# Shaping a minibinder against tRNA pseudouridine(55) synthase

The starting design is a helical, 64-residue minibinder that lies across strands and neighbouring loops of tRNA pseudouridine(55) synthase from a Euryarchaeota archaeon. All structures here, and all verdicts on whether binding rises, falls or holds, are computed rather than measured.

Target sequence: MVHRKKVNEVKQSRSEKTYTIRFRGDGIDDQEKAEEAILSLSGQIIDQETPRRVSHRRASKTRRRKVTSIDKVSFDGEEIEVTLRCEAGTYVKELVHSDEGRTTPSVQSVLDADCEVIWLDVLEIHDD

Starting binder: QLPRLMRNPRVYRRLMRQFLALLRRVEDPGARAAFARYVEGARRPFEMEEVIYEIEDYLERVAQ

Predicted structure:
């Protein structure tokens, strides 16, 4: 008989998070068009397969995640900074670089340009 | 440009609280010590979020 220990489930945050992300986009010539493309992800639901970088330790499945908003887009040469709010459990690196199409849509896909994450961090965890 | 250091210690504290809640569910002492060491190396909230995903995955695996 398998004895499954039940523990009081500690409230796990389902809160949305806001991230600040800096990434490089290869070959972006029209910043206004690129900004429009990035902002088009606001309000979209993305499909994320288990990222390649964690596939050896997490079950392979596809997760649906909401990109709630992208509020700030700024350019510094080929580097772009965005502020992005999304559902808990979203793999933000893969949202940027597409993970070879395992994340769809992605920043890379809407820009139609290779994207590389330079830096990111959690800026805010939202109560509600 | 954007600072590389955490600007909001409230974010760090919430993630630490979440991590510690998950750590209490790890029954194997060796695994618990390994995760504690892993979070000690996390310098930014994002790195701590990654540790949280690792421990969640571990707990899912041992429940199977």

The binder's helix 2 rests Val11, Arg14 and Leu15 against target Ile125. Its helix 4 sets Phe46 on target Leu120 and Tyr53 on target Gly89, while its acidic side chains pair with target Lys17, Arg53, Arg57 and Arg58. Every mutation is in the binder, and each design is compared with the parent sequence, meaning the best so far.

## Helix 2 and the loop before helix 4

In this binder, R14N does not appreciably alter predicted binding. Arg14 forms a salt bridge with target Asp127 and hydrogen-bonds to target Ser15 and the Ile125 backbone, whereas Asn14 only leans on Ile125. A new salt bridge from binder Glu60 to target Lys61 may offset the loss. Arg14 stays.

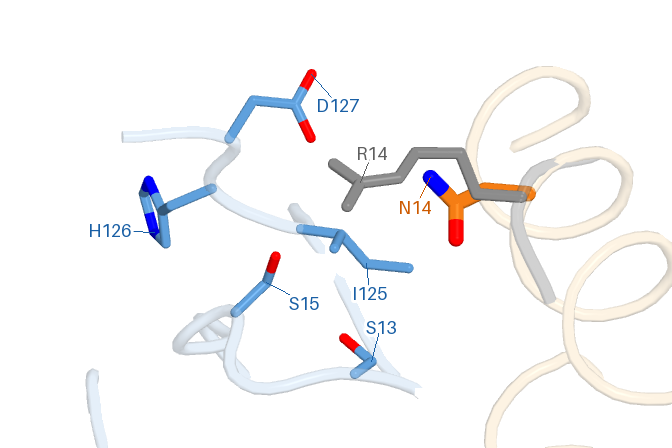
R14N near target Ser15, Ile125 and Asp127, with the old side chain gray, the new one orange and target residues blue. Only one of the repeated predictions is pictured each time, with dashes for its possible hydrogen bonds; the text goes by what most predictions agree on, which may be fewer bonds.

I'd call R44H a predicted winner, and it enters the parent sequence. Arg44 hydrogen-bonds to the backbone of target Leu120, while His44 has no lasting partner, and binder Phe46 also loses its backbone hydrogen bond to target Asp121. The benefit may be indirect, since binder Glu50 now packs against target Tyr91, and binder Tyr53 against target Arg58.

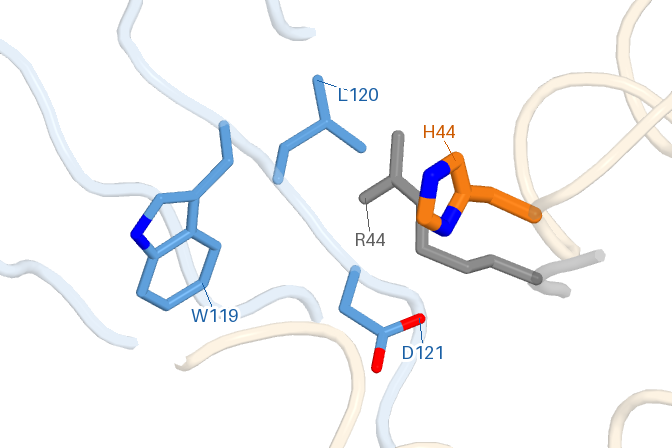
R44H beside target Trp119, Leu120 and Asp121.

Against the parent sequence, H44D is predicted to make a poorer binder, so His44 remains. Neither residue steadily touches the target. Binder Glu50 does lose its packing on target Tyr91, which suggests that this loop influences how helix 4 sits.

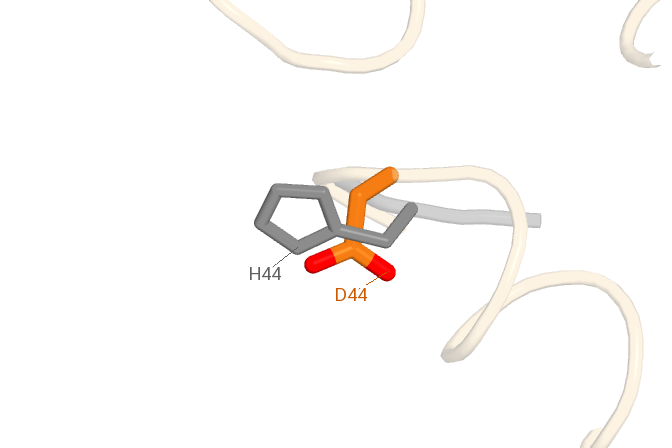
H44D, with no target residue near enough to draw.

## Contacts along helices 2 and 4

With the parent sequence as the baseline, R14L+F46R+E54R sharply lowers predicted affinity, and the binder cannot be placed reliably. The mutations remove side chains that pair with target Asp127 and Arg57, plus the ring lying on target Lys93 and Leu120. Arginines facing Lys93 and Arg57 could be repelled, though no single mutation can be blamed.

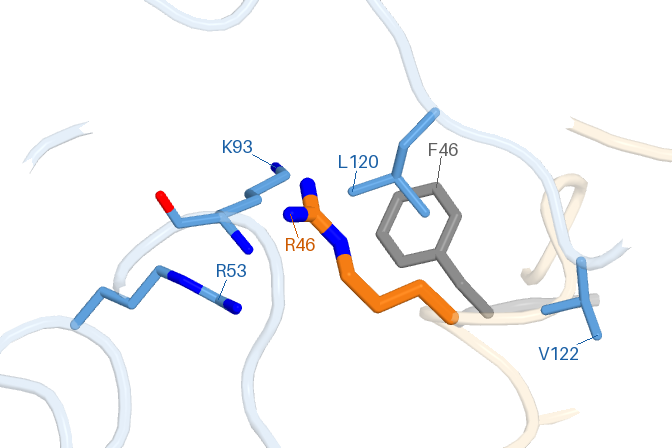
F46R laid onto the earlier design's pose, near target Arg53, Lys93, Leu120 and Val122.

What happens to modelled binding with V11L+R14M+D57R is that it falls steeply, leaving no trustworthy pose. In the parent, Val11 fits against target Val122, Glu124 and Ile125, while Arg14 and Asp57 pair with target Asp127 and Arg58. Losing those pairs and pointing a positive charge at Arg58 is a plausible cause.

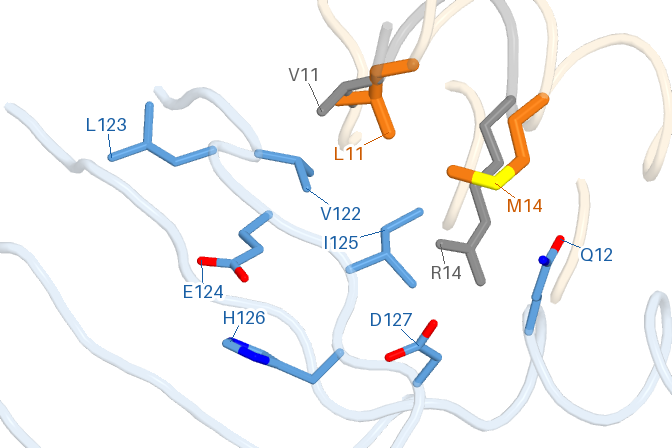
V11L+R14M along the target stretch from Val122 to Asp127.

In this binder, F46H boosts predicted binding and is carried forward. Histidine keeps phenylalanine's packing on target Lys93 and Leu120, and binder Arg4 gains contact with target Asp121. A smaller, more polar ring may suit a site bordered by charge, although the local contacts alone don't explain the gain.

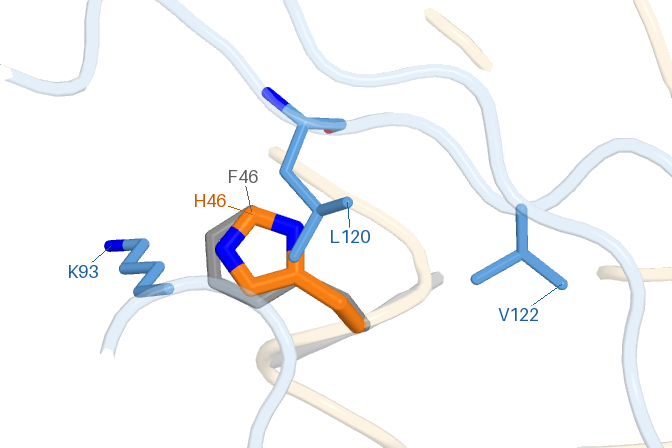
F46H next to target Lys93, Leu120 and Val122.

I'd call R14F+E54D+D57L a heavy loser for predicted binding, with no dependable docking arrangement. Hydrophobic residues at 14 and 57 cannot keep the salt bridges to target Asp127 and Arg58, and the shorter Asp54 may struggle to reach target Arg57. Their separate costs are unknown.

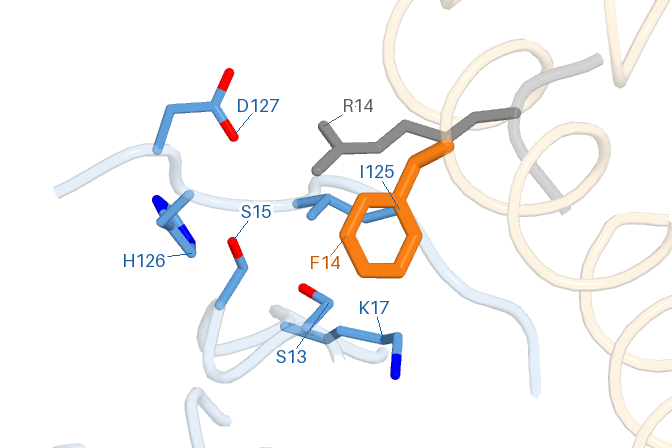
R14F near target Ser15, Ile125 and Asp127.

## Helix 4 around target Tyr19 and Tyr91

Compared with the parent sequence, E49Q is expected to weaken binding. Glu49 packs against target Lys17 and Tyr19, forming a salt bridge with the lysine and a hydrogen bond with the tyrosine. Gln49 manages only a hydrogen bond to Lys17, and binder Arg14, His46 and Tyr53 lose contacts too. Glutamine is nearly the same size, so the charge probably matters.

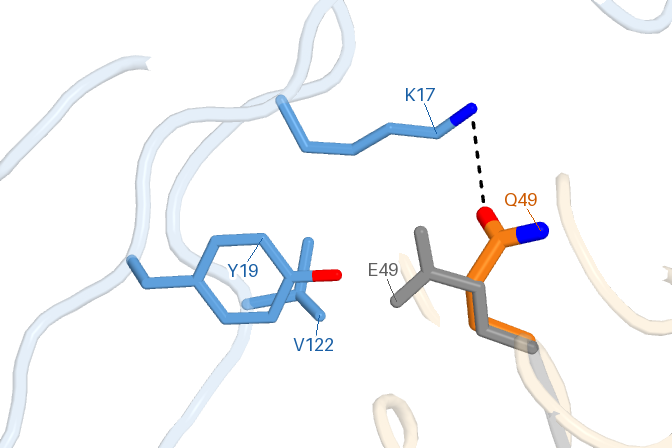
E49Q beside target Lys17, Tyr19 and Val122.

Taking the parent as the baseline, Q18Y+H46Y+E50I greatly lowers computed affinity, and no convincing pose emerges. The parent's Gln18 hydrogen-bonds to target Ser13, its His46 lies on target Lys93 and Leu120, and its Glu50 pairs with target Arg53. Crowding by the tyrosines, the missing acid, or both could be responsible.

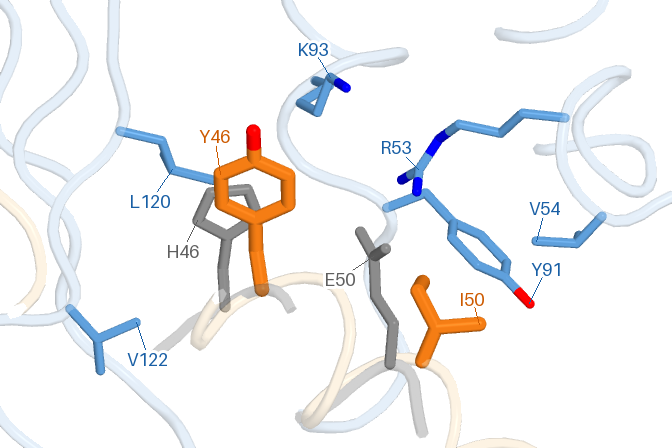
H46Y+E50I among target Arg53, Tyr91, Lys93 and Leu120.

With H46Q, predicted binding goes down. Gln46 still touches target Leu120 but lets go of Lys93, which pairs with binder Glu47 instead. Binder Arg4, Val11 and Pro45 also lose packing along the target strand. Polarity alone therefore seems insufficient, and histidine's flat ring probably contributes.

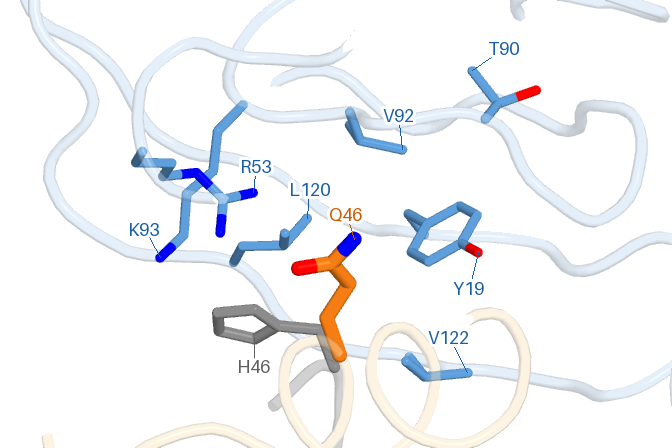
H46Q with target Tyr19, Val92, Lys93 and Leu120.

In this binder, Y53P reduces modelled binding. Tyr53 covers target Arg58, Gly89 and Tyr91 and hydrogen-bonds to the Gly89 backbone, whereas proline merely grazes Arg58. The binder shifts, and its Glu49 stops packing on target Tyr19. Proline lacks a backbone NH, so it may disturb helix 4 as well as removing the aromatic surface.

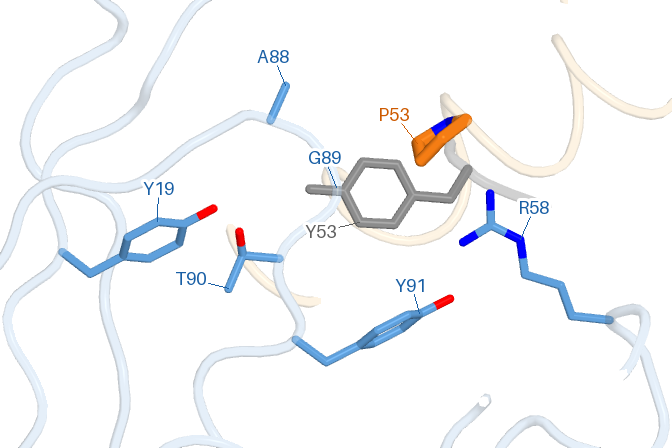
Y53P facing target Arg58, Gly89 and Tyr91.

I'd call H46Q+Y53E+D57E a predicted loser by a wide margin. In a shifted pose, Gln46 finds hydrogen bonds to target Tyr19 and the Thr90 backbone, and Glu57 preserves the salt bridge to target Arg58. Glu53, however, hardly reaches the loop that tyrosine covers. New hydrogen bonds apparently cannot make up for the combined losses.

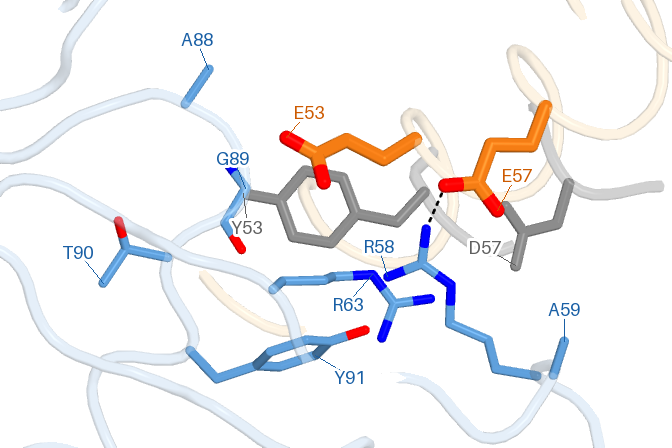
Y53E+D57E near target Arg58, Ala59, Gly89 and Tyr91.

Against the parent sequence, Y53W is predicted to give a better binder, and it is kept. Tryptophan lies across target Gly89, Thr90 and Tyr91, giving up tyrosine's Arg58 contact and its hydrogen bond to Gly89. Glycine leaves the backbone accessible, so a broad, flat ring may be worth more here than a hydroxyl group.

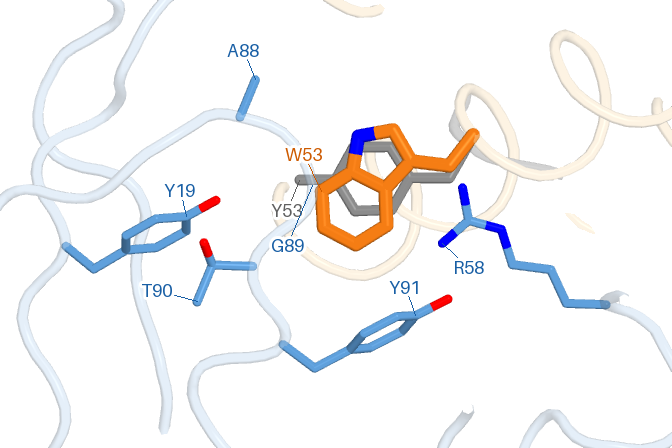
Y53W beside target Gly89, Thr90 and Tyr91.

## The target's Val122 and Ile125 patch and the binder's loop

Relative to the parent sequence, V11I+L15F+H44D raises predicted affinity, and all three mutations carry forward. Ile11 keeps valine's contacts with target Val122 and Ile125, while Phe15 spans both where leucine reaches only Ile125. Asp44, unlike His44, forms a salt bridge with target Lys93. Binder His46 trades Lys93 for target Tyr19 and Val92, hydrogen-bonding to the Val92 backbone, while binder Asn8 and Arg14 lose hydrogen bonds to the target backbone.

Fuller hydrophobic packing and the new charge pair could both help, but the credit cannot be divided. H44D alone is unfavourable in an earlier parent, so its effect may depend on its neighbours.

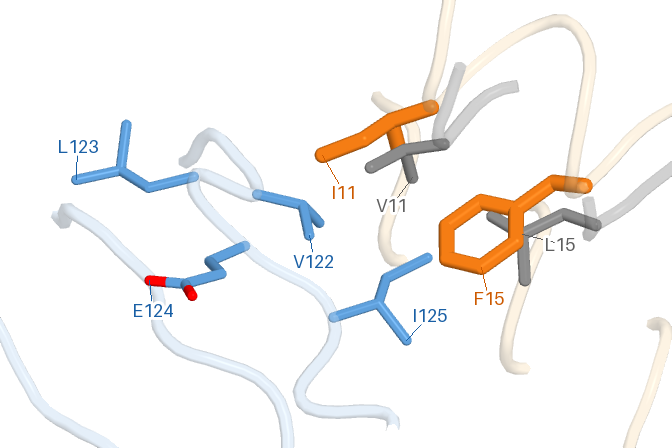
V11I+L15F against target Val122 through Ile125.

What happens with F15P is that computed binding plunges. Phenylalanine's packing on target Val122 and Ile125 disappears, and proline makes no stable contact in its place. Added contacts from binder His46, Trp53 and Glu54 don't rescue it. An uncovered hydrophobic patch and a strained helix 2 are both likely costs.

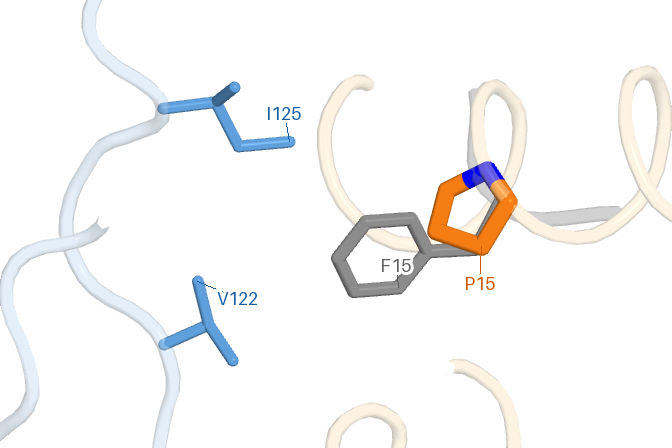
F15P opposite target Val122 and Ile125.

In this binder, R43G leaves predicted binding about the same. Neither arginine nor glycine holds a contact with the target from this loop position, which probably explains the tolerance. The parent keeps Arg43.

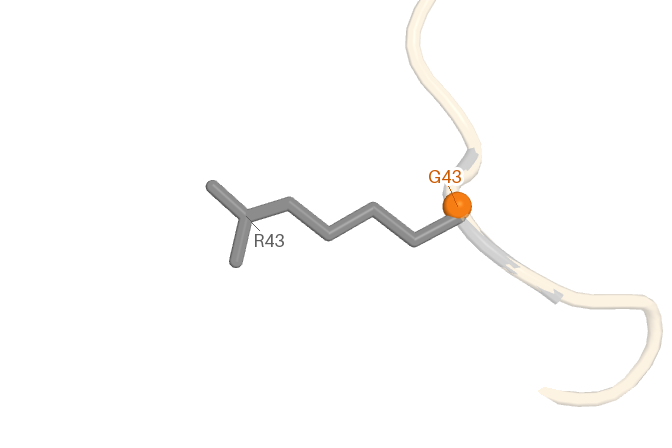
R43G, with no target residue close enough to show.

## What this target wants from a binder

The best design overall is V11I+L15F+R44D+F46H+Y53W. It is predicted to bind far better than the start, with a confidently modelled interface.

Final binder: QLPRLMRNPRIYRRFMRQFLALLRRVEDPGARAAFARYVEGARDPHEMEEVIWEIEDYLERVAQ

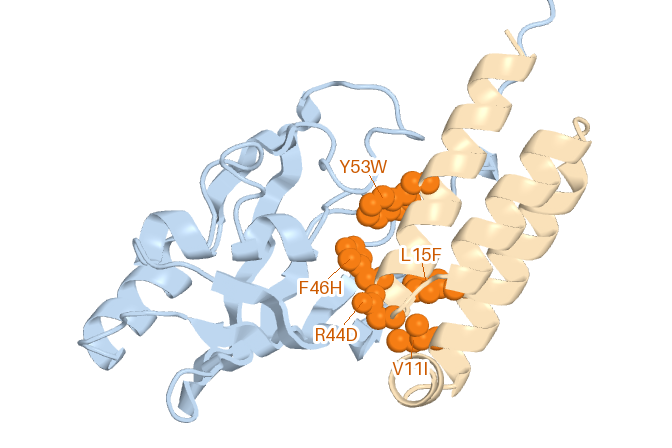
The whole final complex, with the target pale blue, the binder pale orange and side chains that differ from the start as orange spheres.

The predictions favor hydrophobic side chains at binder positions 11 and 15 over target Val122 and Ile125, a compact polar ring at 46 beside target Val92 and Leu120, and a broad aromatic at 53 across target Gly89 to Tyr91. Around these, they favor acids facing the target's basic residues: binder Glu49 with Lys17, Glu50 with Arg53, Glu54 with Arg57, Asp57 with Arg58 and, in the final setting, Asp44 and Glu47 with Lys93. Of those pairings, only Glu49's is supported by a mutation made alone.

Binder position 43 tolerates glycine and 14 tolerates asparagine, although every combination with a hydrophobic residue at 14 fares much worse. The predictions argue against proline at 15 or 53, glutamine at 46 or 49, and combinations that strip away or reverse the negative charges along helix 4.